Interviewer: The target is a DUF6017 domain-containing protein from Bacillota.

Target sequence: MTQESEDDTIRCDEMEQYYILAETVKQNIDYDVLLQSYPNEGQLVQGIYELIVETVAYTGKKLVVASNELPAELVKNRLMKLNFMHIQYVISSMKKNTTEIKNIKKYLLAALYNAPATMQGYYQAEVNHAAICKEKLT

Starting minibinder: GSRIERLKRKEKLLKYIFRKLIKRSKMSAEWHLNKIQKALKQLKKKKLDKEARKEIKKILAKIIRQLKESIKKFIKVIKRVARKIKRTERKIRQ

Folding the sequences together gives this model.
């Protein structure tokens, strides 16, 4: 085997790893179900999927999220945990945003990175706040 | 032939999507029901005054409305996918 043959084998392995990551993300977020759930917004669903895949497949050490430089492994690990409901939440939040989005990739990456925490605490924090504050008054 | 094999692959994919839709609709309902249950638990506390009860009831109504909207959206998608499955089965029989 020549040196070129070994390099081609390494590139084939890297492409296989990329396709494995892409299929894993597709299953984590239920991409095919999202496409059926948003029949008029297929470009948005595809764009979110591709953004997640390119981010989790990134091989550098650092990524910028919401103007903050973060360890790439942290960002990749959080994006690998995204599920169908997180993606629905991000799409809903984007539709409620009345301001013009000048950099859609930056906006979506930040929204995706934060979605698990933001969604998890949404209603529970409001209920706890109301109960705690009013109990003290009585 | 090759056409029949492609139609059978399409049918398998659509049936997979149908099963996932059912599972995801149940997960969404369970998520909303869990939040409803937690809000109801807070409403049972005797120490809450009228204003706290009103605020929690408003949050509860919001969660219930969102659950109903989620169910409606899933039902629409499930019906659409079921129709696609039926169309694909007819084409295979031809």
């Amino acid at each position: 085997m020549t040196q070129e043959s070994e390099d081609d084998t390494i590139r084939c392995d890297e492409m296989e790893q990329y396709y494995i990551l892409a299929e894993t993300v597709k299953q984590n977020i239920d991409y095919d179900v999202l496409l059926q759930s948003y029949p008029n917004e297929g470009q948005l669903v595809q764009g979110i999927y591709e953004l997640i895949v390119e981010t989790v497949a990134y091989t550098g050490k650092k990524l910028v999220v919401a103007s903050n430089e973060l360890p790439a492994e942290l960002v990749k690990n959080r994006l690998m945990k995204l599920n169908f409901m997180h993606i629905q939440y991000v799409i809903s939040s984007m539709k409620k945003n009345t301001t013009e989005i000048k950099n859609i990739k930056k906006y979506l990456l930040a929204a995706l990175y934060n979605a698990p925490a933001t969604m998890q605490g949404y209603y529970q924090a409001e209920v706890n706040h109301a109960a705690i504050c009013k109990e003290k008054l009585t | 032939g090759s056409r029949i094999e492609r139609l059978k692959r399409k049918e398998k994919l659509l049936k997979y999507i149908f099963r996932k839709l059912i599972k995801r609709s149940k997960m969404s309902a369970e998520w909303h029901l869990n939040k409803i249950q937690k809000a109801l638990k807070q409403l049972k506390k005797k120490k809450l005054d009228k204003e706290a009860r009103k605020e929690i009831k408003k949050i509860l109504a919001k969660i219930i409305r969102q659950l109903k909207e989620s169910i409606k959206k899933f039902i629409k998608v499930i019906k659409r996918v079921a129709r696609k499955i039926k169309r694909t089965e007819r084409k295979i029989r031809q």

Designer: All the structures and binding outcomes we discuss are computed, not measured.

Interviewer: What does the binder substitution Ile59Asn do?

Designer: It is predicted to be harmful. Ile59, on the binder's second helix, rests against the target's Glu126 and Val127, and the mutant has no reliable docked position. A polar amide probably makes a poor partner for the nonpolar valine.

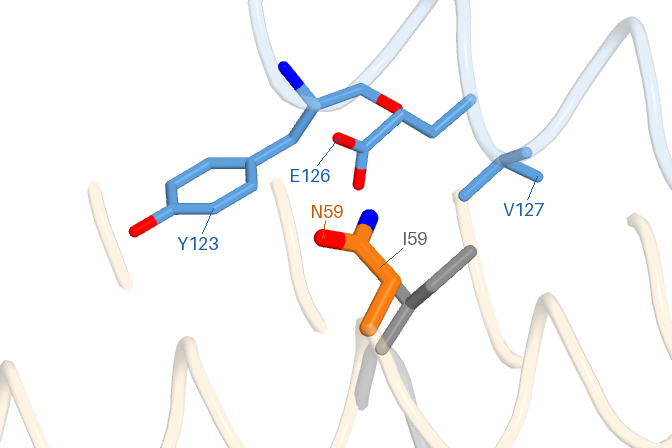
Ile59Asn overlaid on the earlier design's pose, with the old side chain gray, the new one orange, and target Tyr123, Glu126 and Val127 blue. Here and below, any dashes link polar atoms that lie close in one sampled model; the discussion ignores those that don't recur across predictions.

Interviewer: And Ile56Leu, on the same helix?

Designer: That is also predicted to be harmful. Ile56 only grazes the target's Ala130 and Ala131, yet with leucine the binder's placement becomes uncertain. Such light contacts don't explain the loss.

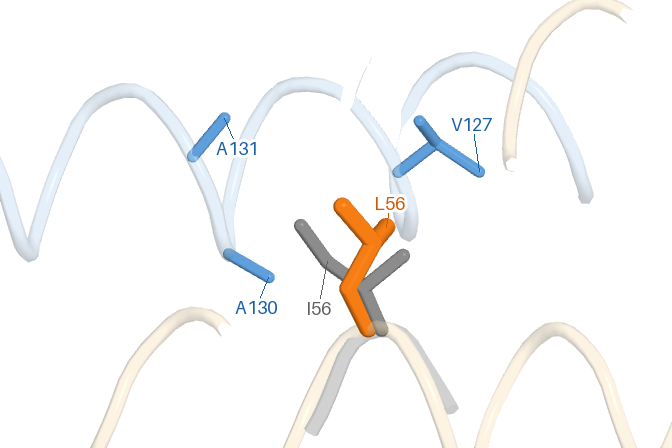
Ile56Leu beside target Val127, Ala130 and Ala131.

Interviewer: How about Lys38Ile, on the first helix?

Designer: The prediction is that it's harmful. Lys38 brushes the target's Gln124, and the mutant cannot be placed with confidence. This peripheral spot may prefer a polar side chain.

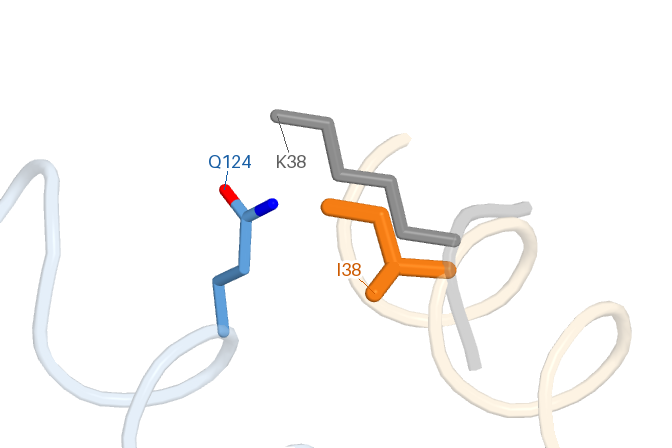
Lys38Ile beside target Gln124.

Interviewer: Next door, what happens with Ala39Glu?

Designer: It's predicted to be harmful. Ala39 just reaches the target's Val127, and no dependable complex emerges with glutamate. The charge or the added bulk could be responsible.

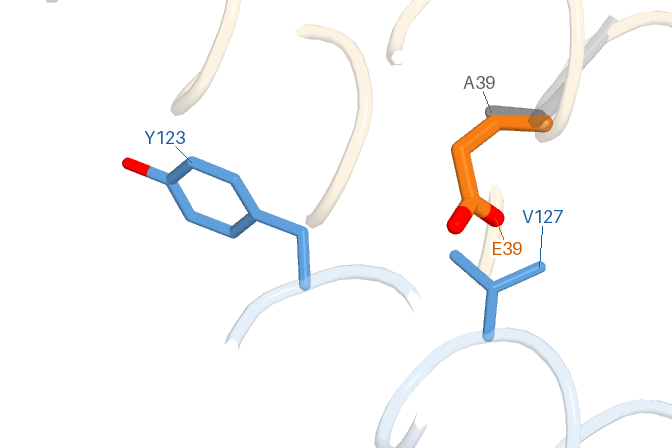
Ala39Glu overlaid on the earlier design's pose, with target Tyr123 and Val127.

Interviewer: And Ala39Leu?

Designer: Leucine is predicted to be harmful too, and again the docking is uncertain. Since a charged and a nonpolar replacement both fare worse, I infer that room beside the target's Val127 is limited.

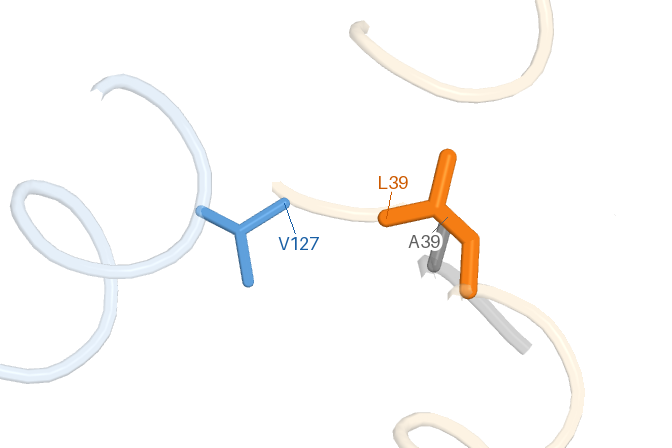
Ala39Leu beside target Val127.

Interviewer: What about Lys45Met, in the binder's loop?

Designer: It is predicted to be harmless, with no real gain, so lysine stays. Lys45 skims the target's Glu135, while methionine finds no lasting partner. Elsewhere, binder Lys35 meets target Tyr123 and binder Lys62 forms a salt bridge with target Glu126, to no evident benefit.

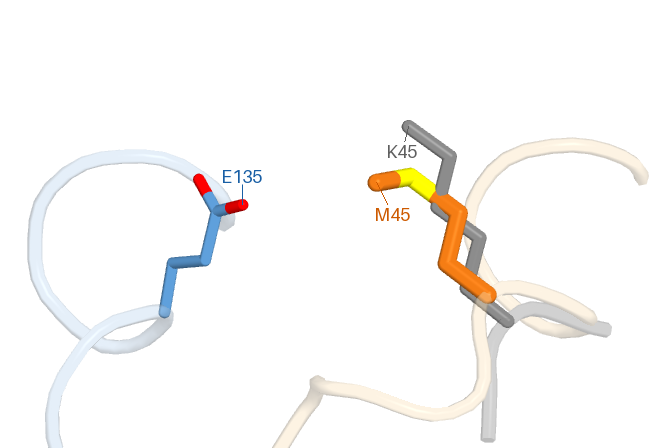
Lys45Met beside target Glu135.

Interviewer: And Leu48Arg, also in the loop?

Designer: This one is predicted to be harmful. Leu48 lies against the target's Ala131, whereas the mutant has no convincing bound arrangement. An alanine methyl group probably offers little to a long, charged side chain.

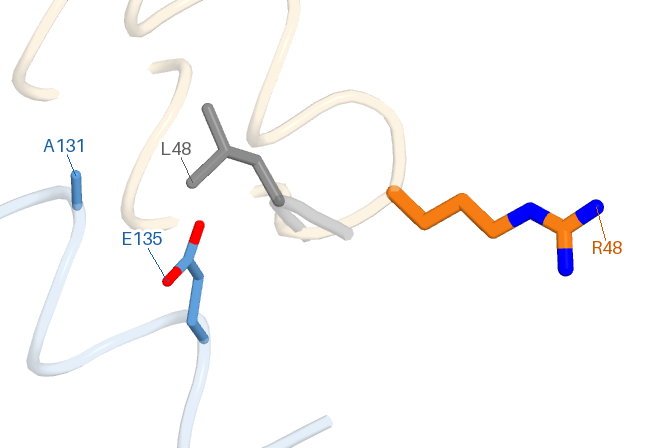
Leu48Arg overlaid on the earlier design's pose, with target Ala131 and Glu135.

Interviewer: How does Leu21Tyr fare, on the first helix?

Designer: It is predicted to be harmful, so the starting sequence remains the working design. Leu21 nestles against the target's Val33, and with tyrosine the binder's position is unresolved. The ring may be too large or its hydroxyl too polar.

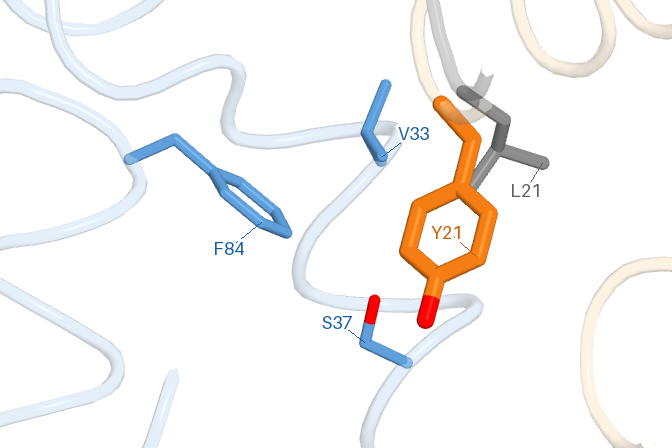
Leu21Tyr beside target Val33, Ser37 and Phe84.

Interviewer: What about Gln66Asp, on the second helix?

Designer: It is predicted to be very helpful, and this mutant becomes the working design. Both side chains hydrogen-bond to the target's Tyr123, but aspartate is shorter and charged, and may be a better acceptor with less flexibility to lose. The binder's Met27, Lys35 and Glu51 also gain contacts with target Met85, Tyr123 and Lys134, respectively, which suggests better seating overall.

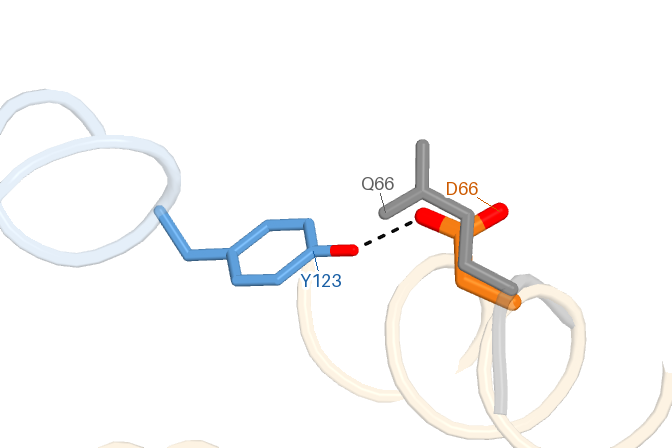
Gln66Asp beside target Tyr123.

Interviewer: With Asp66 in place, what does Gln42Asn do?

Designer: It is predicted to be neutral and isn't kept. Either amide sits against the target's Val127 from the first helix, so the shorter one seems sufficient, although binder Asp49 loses touch with target Lys134.

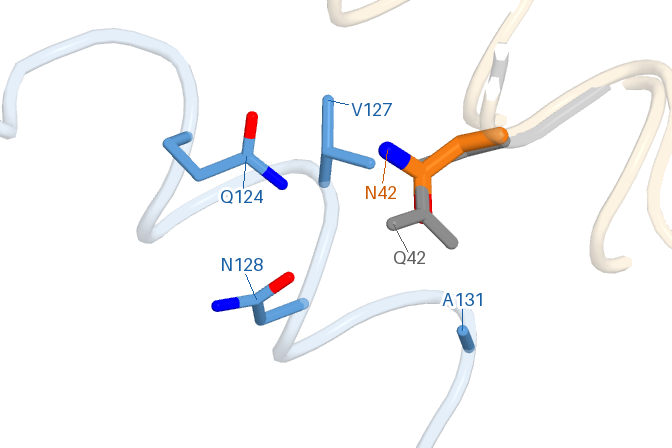
Gln42Asn beside target Gln124, Val127, Asn128 and Ala131.

Interviewer: And Ala52Ile, early in the second helix?

Designer: That is predicted to be harmful. Isoleucine keeps alanine's contact with the target's Lys134, but the binder's Lys47, Leu48 and Glu51 part from target Glu135, Ala131 and Lys134, respectively. The extra bulk may lever the loop region away, outweighing a new contact between binder Lys62 and target Tyr122.

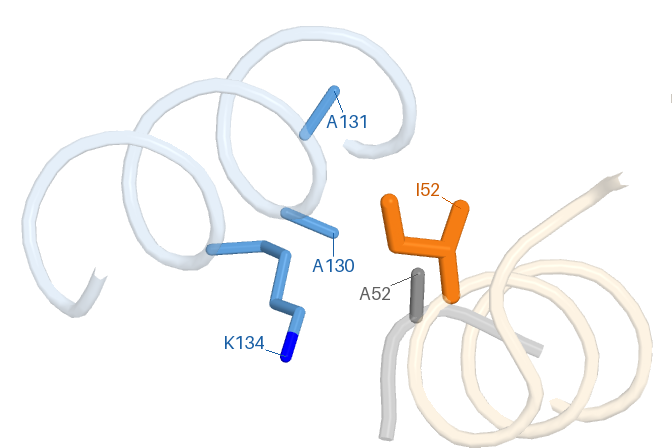
Ala52Ile beside target Ala130, Ala131 and Lys134.

Interviewer: What happens with Trp31Tyr, on the first helix?

Designer: The swap is predicted to be harmless but no better, so tryptophan stays. Both rings cover the target's Met85, Met119 and Tyr123, and tyrosine adds a hydrogen bond to that Met119's backbone. The shared aromatic packing appears to matter more than the extra bond.

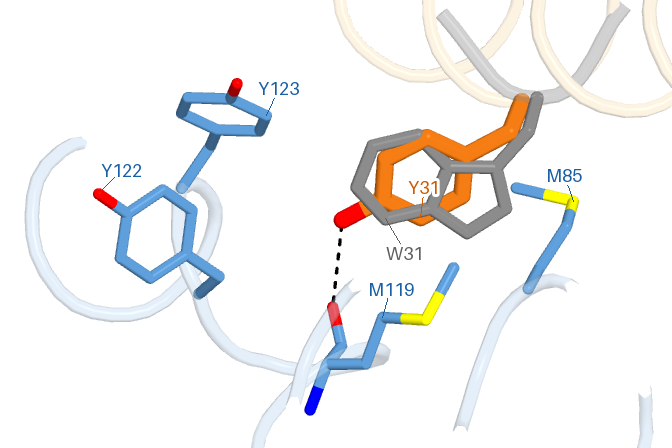
Trp31Tyr beside target Met85, Met119, Tyr122 and Tyr123.

Interviewer: And Leu21Gln?

Designer: Glutamine is predicted to be very harmful. Where leucine meets the target's Val33, the mutant yields no trustworthy docking at all. Together with the tyrosine result, that suggests a need for a medium-sized, nonpolar side chain.

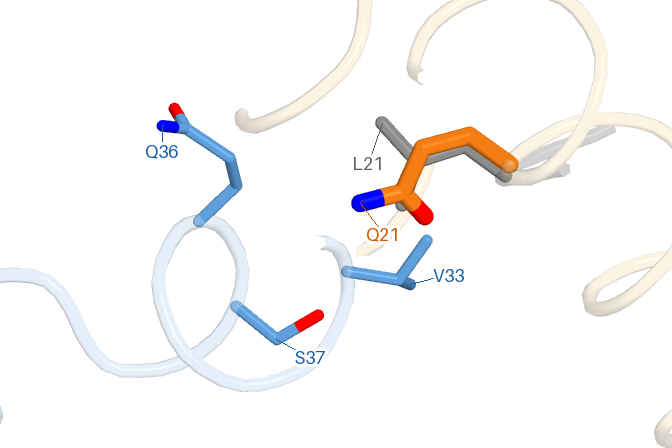
Leu21Gln beside target Val33, Gln36 and Ser37.

Interviewer: What about its neighbor, with Lys20Arg?

Designer: It's predicted to be neutral, and lysine is retained. Both form a salt bridge with the target's Asp30 and lean on its Val33. Arginine also lies along that aspartate, but either positive side chain seems to serve.

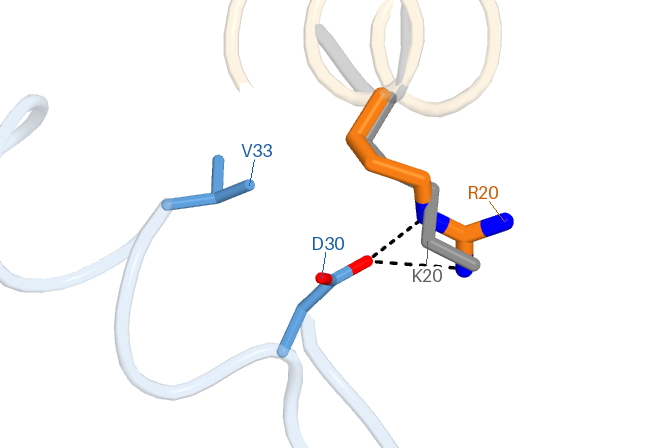
Lys20Arg beside target Asp30 and Val33.

Interviewer: How does Lys73Phe do, on the second helix?

Designer: It is predicted to be helpful and joins Asp66 in the working design. Lysine hardly reaches the target's Tyr38, whereas phenylalanine settles against both that loop residue and target Ser37. The ring probably supplies a broader packing surface, even though binder Val77 loses contact with target Gln36.

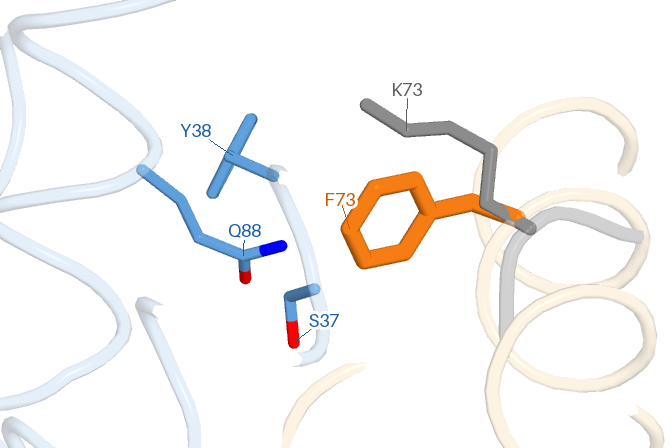
Lys73Phe beside target Ser37, Tyr38 and Gln88.

Interviewer: And Ile59Val?

Designer: Valine is predicted to be harmless, without an advantage, so isoleucine stays. It keeps the contacts with the target's Glu126 and Val127 and adds its Tyr123, while binder Lys62 gains a hydrogen bond to target Tyr122. Set beside the earlier asparagine mutant, this suggests that nonpolar character counts for more than exact size.

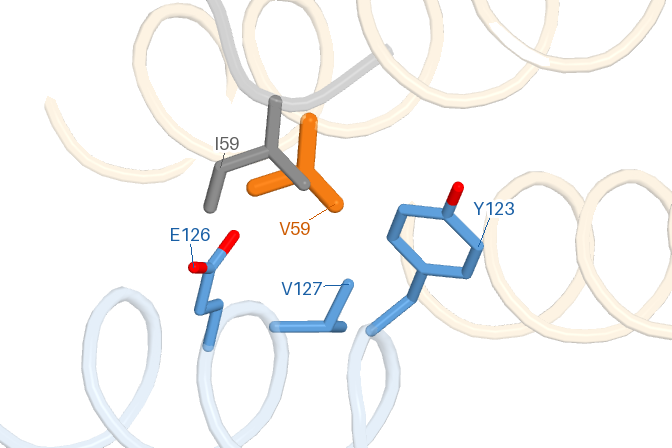
Ile59Val beside target Tyr123, Glu126 and Val127.

Interviewer: One turn along, what does Ile63Arg do?

Designer: It is predicted to be very harmful. Ile63 presses on the target's Tyr123. Arginine keeps that contact, hydrogen-bonds to the same residue's backbone and forms a salt bridge with target Glu126. However, binder Lys62 and Asp66 stop packing against that tyrosine, and binder Lys35 loses its hydrogen bond to the backbone of target Gln120. The new bonds apparently cannot repay the disruption around them.

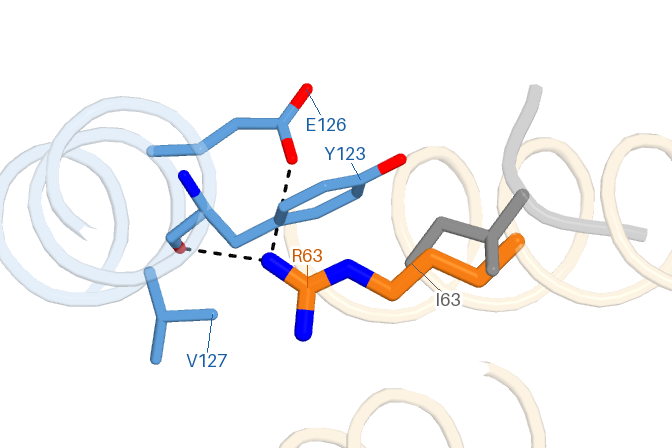
Ile63Arg beside target Tyr123, Glu126 and Val127.

Interviewer: What about Arg24Tyr, on the first helix?

Designer: That is predicted to be helpful, and it enters the working design. Arginine forms a salt bridge with the target's Asp30 and touches its Phe84. Tyrosine hydrogen-bonds to that aspartate instead and fits against target Asp30, Val33 and Phe84, so it may better suit this mixed polar and nonpolar patch. Binder Tyr16 also gains a hydrogen bond to target Asp30, while binder Trp31 trades target Met85 for Tyr122.

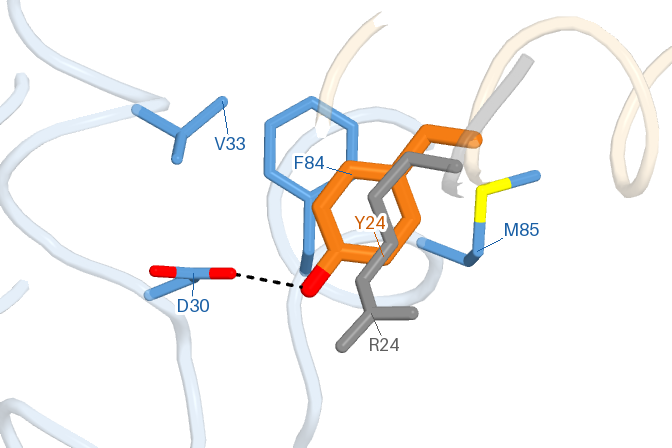
Arg24Tyr beside target Asp30, Val33, Phe84 and Met85.

Interviewer: Which design comes out best overall?

Designer: The one carrying Gln66Asp, Lys73Phe and Arg24Tyr. It is predicted to bind far better than the start, with a confidently modelled interface.

Final sequence: GSRIERLKRKEKLLKYIFRKLIKYSKMSAEWHLNKIQKALKQLKKKKLDKEARKEIKKILAKIIRDLKESIKFFIKVIKRVARKIKRTERKIRQ

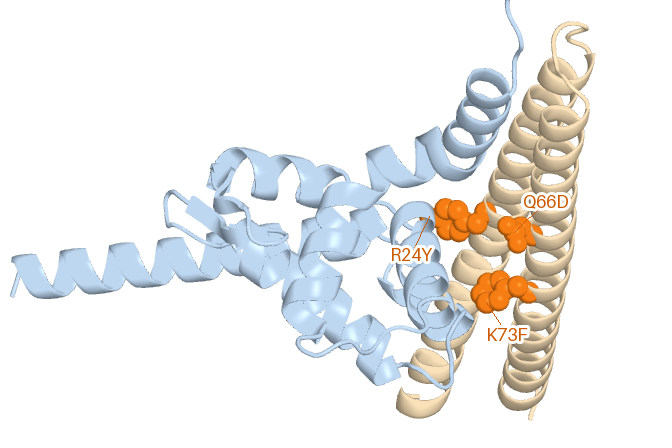
The whole final complex, with the target pale blue, the binder pale orange, and the side chains that differ from the start as orange spheres.

Interviewer: So what does this target want from a binder?

Designer: The predictions favor covering two patches. Around the target's Asp30, Val33 and Phe84, they favor a binder with a positive charge at 20, leucine at 21 and tyrosine at 24, plus phenylalanine at 73 against target Ser37 and Tyr38. Along the target helix bearing Tyr123 and Val127, they favor an aromatic ring at binder position 31, branched nonpolar residues at 59 and 63, and aspartate at 66.

They also favor keeping the binder's Lys38, Leu48 and Ile56, and avoiding extra bulk at 39 and 52 or polar replacements at 21, 59 and 63. An added hydrogen bond or salt bridge does not ensure a predicted gain, especially when the surrounding packing suffers.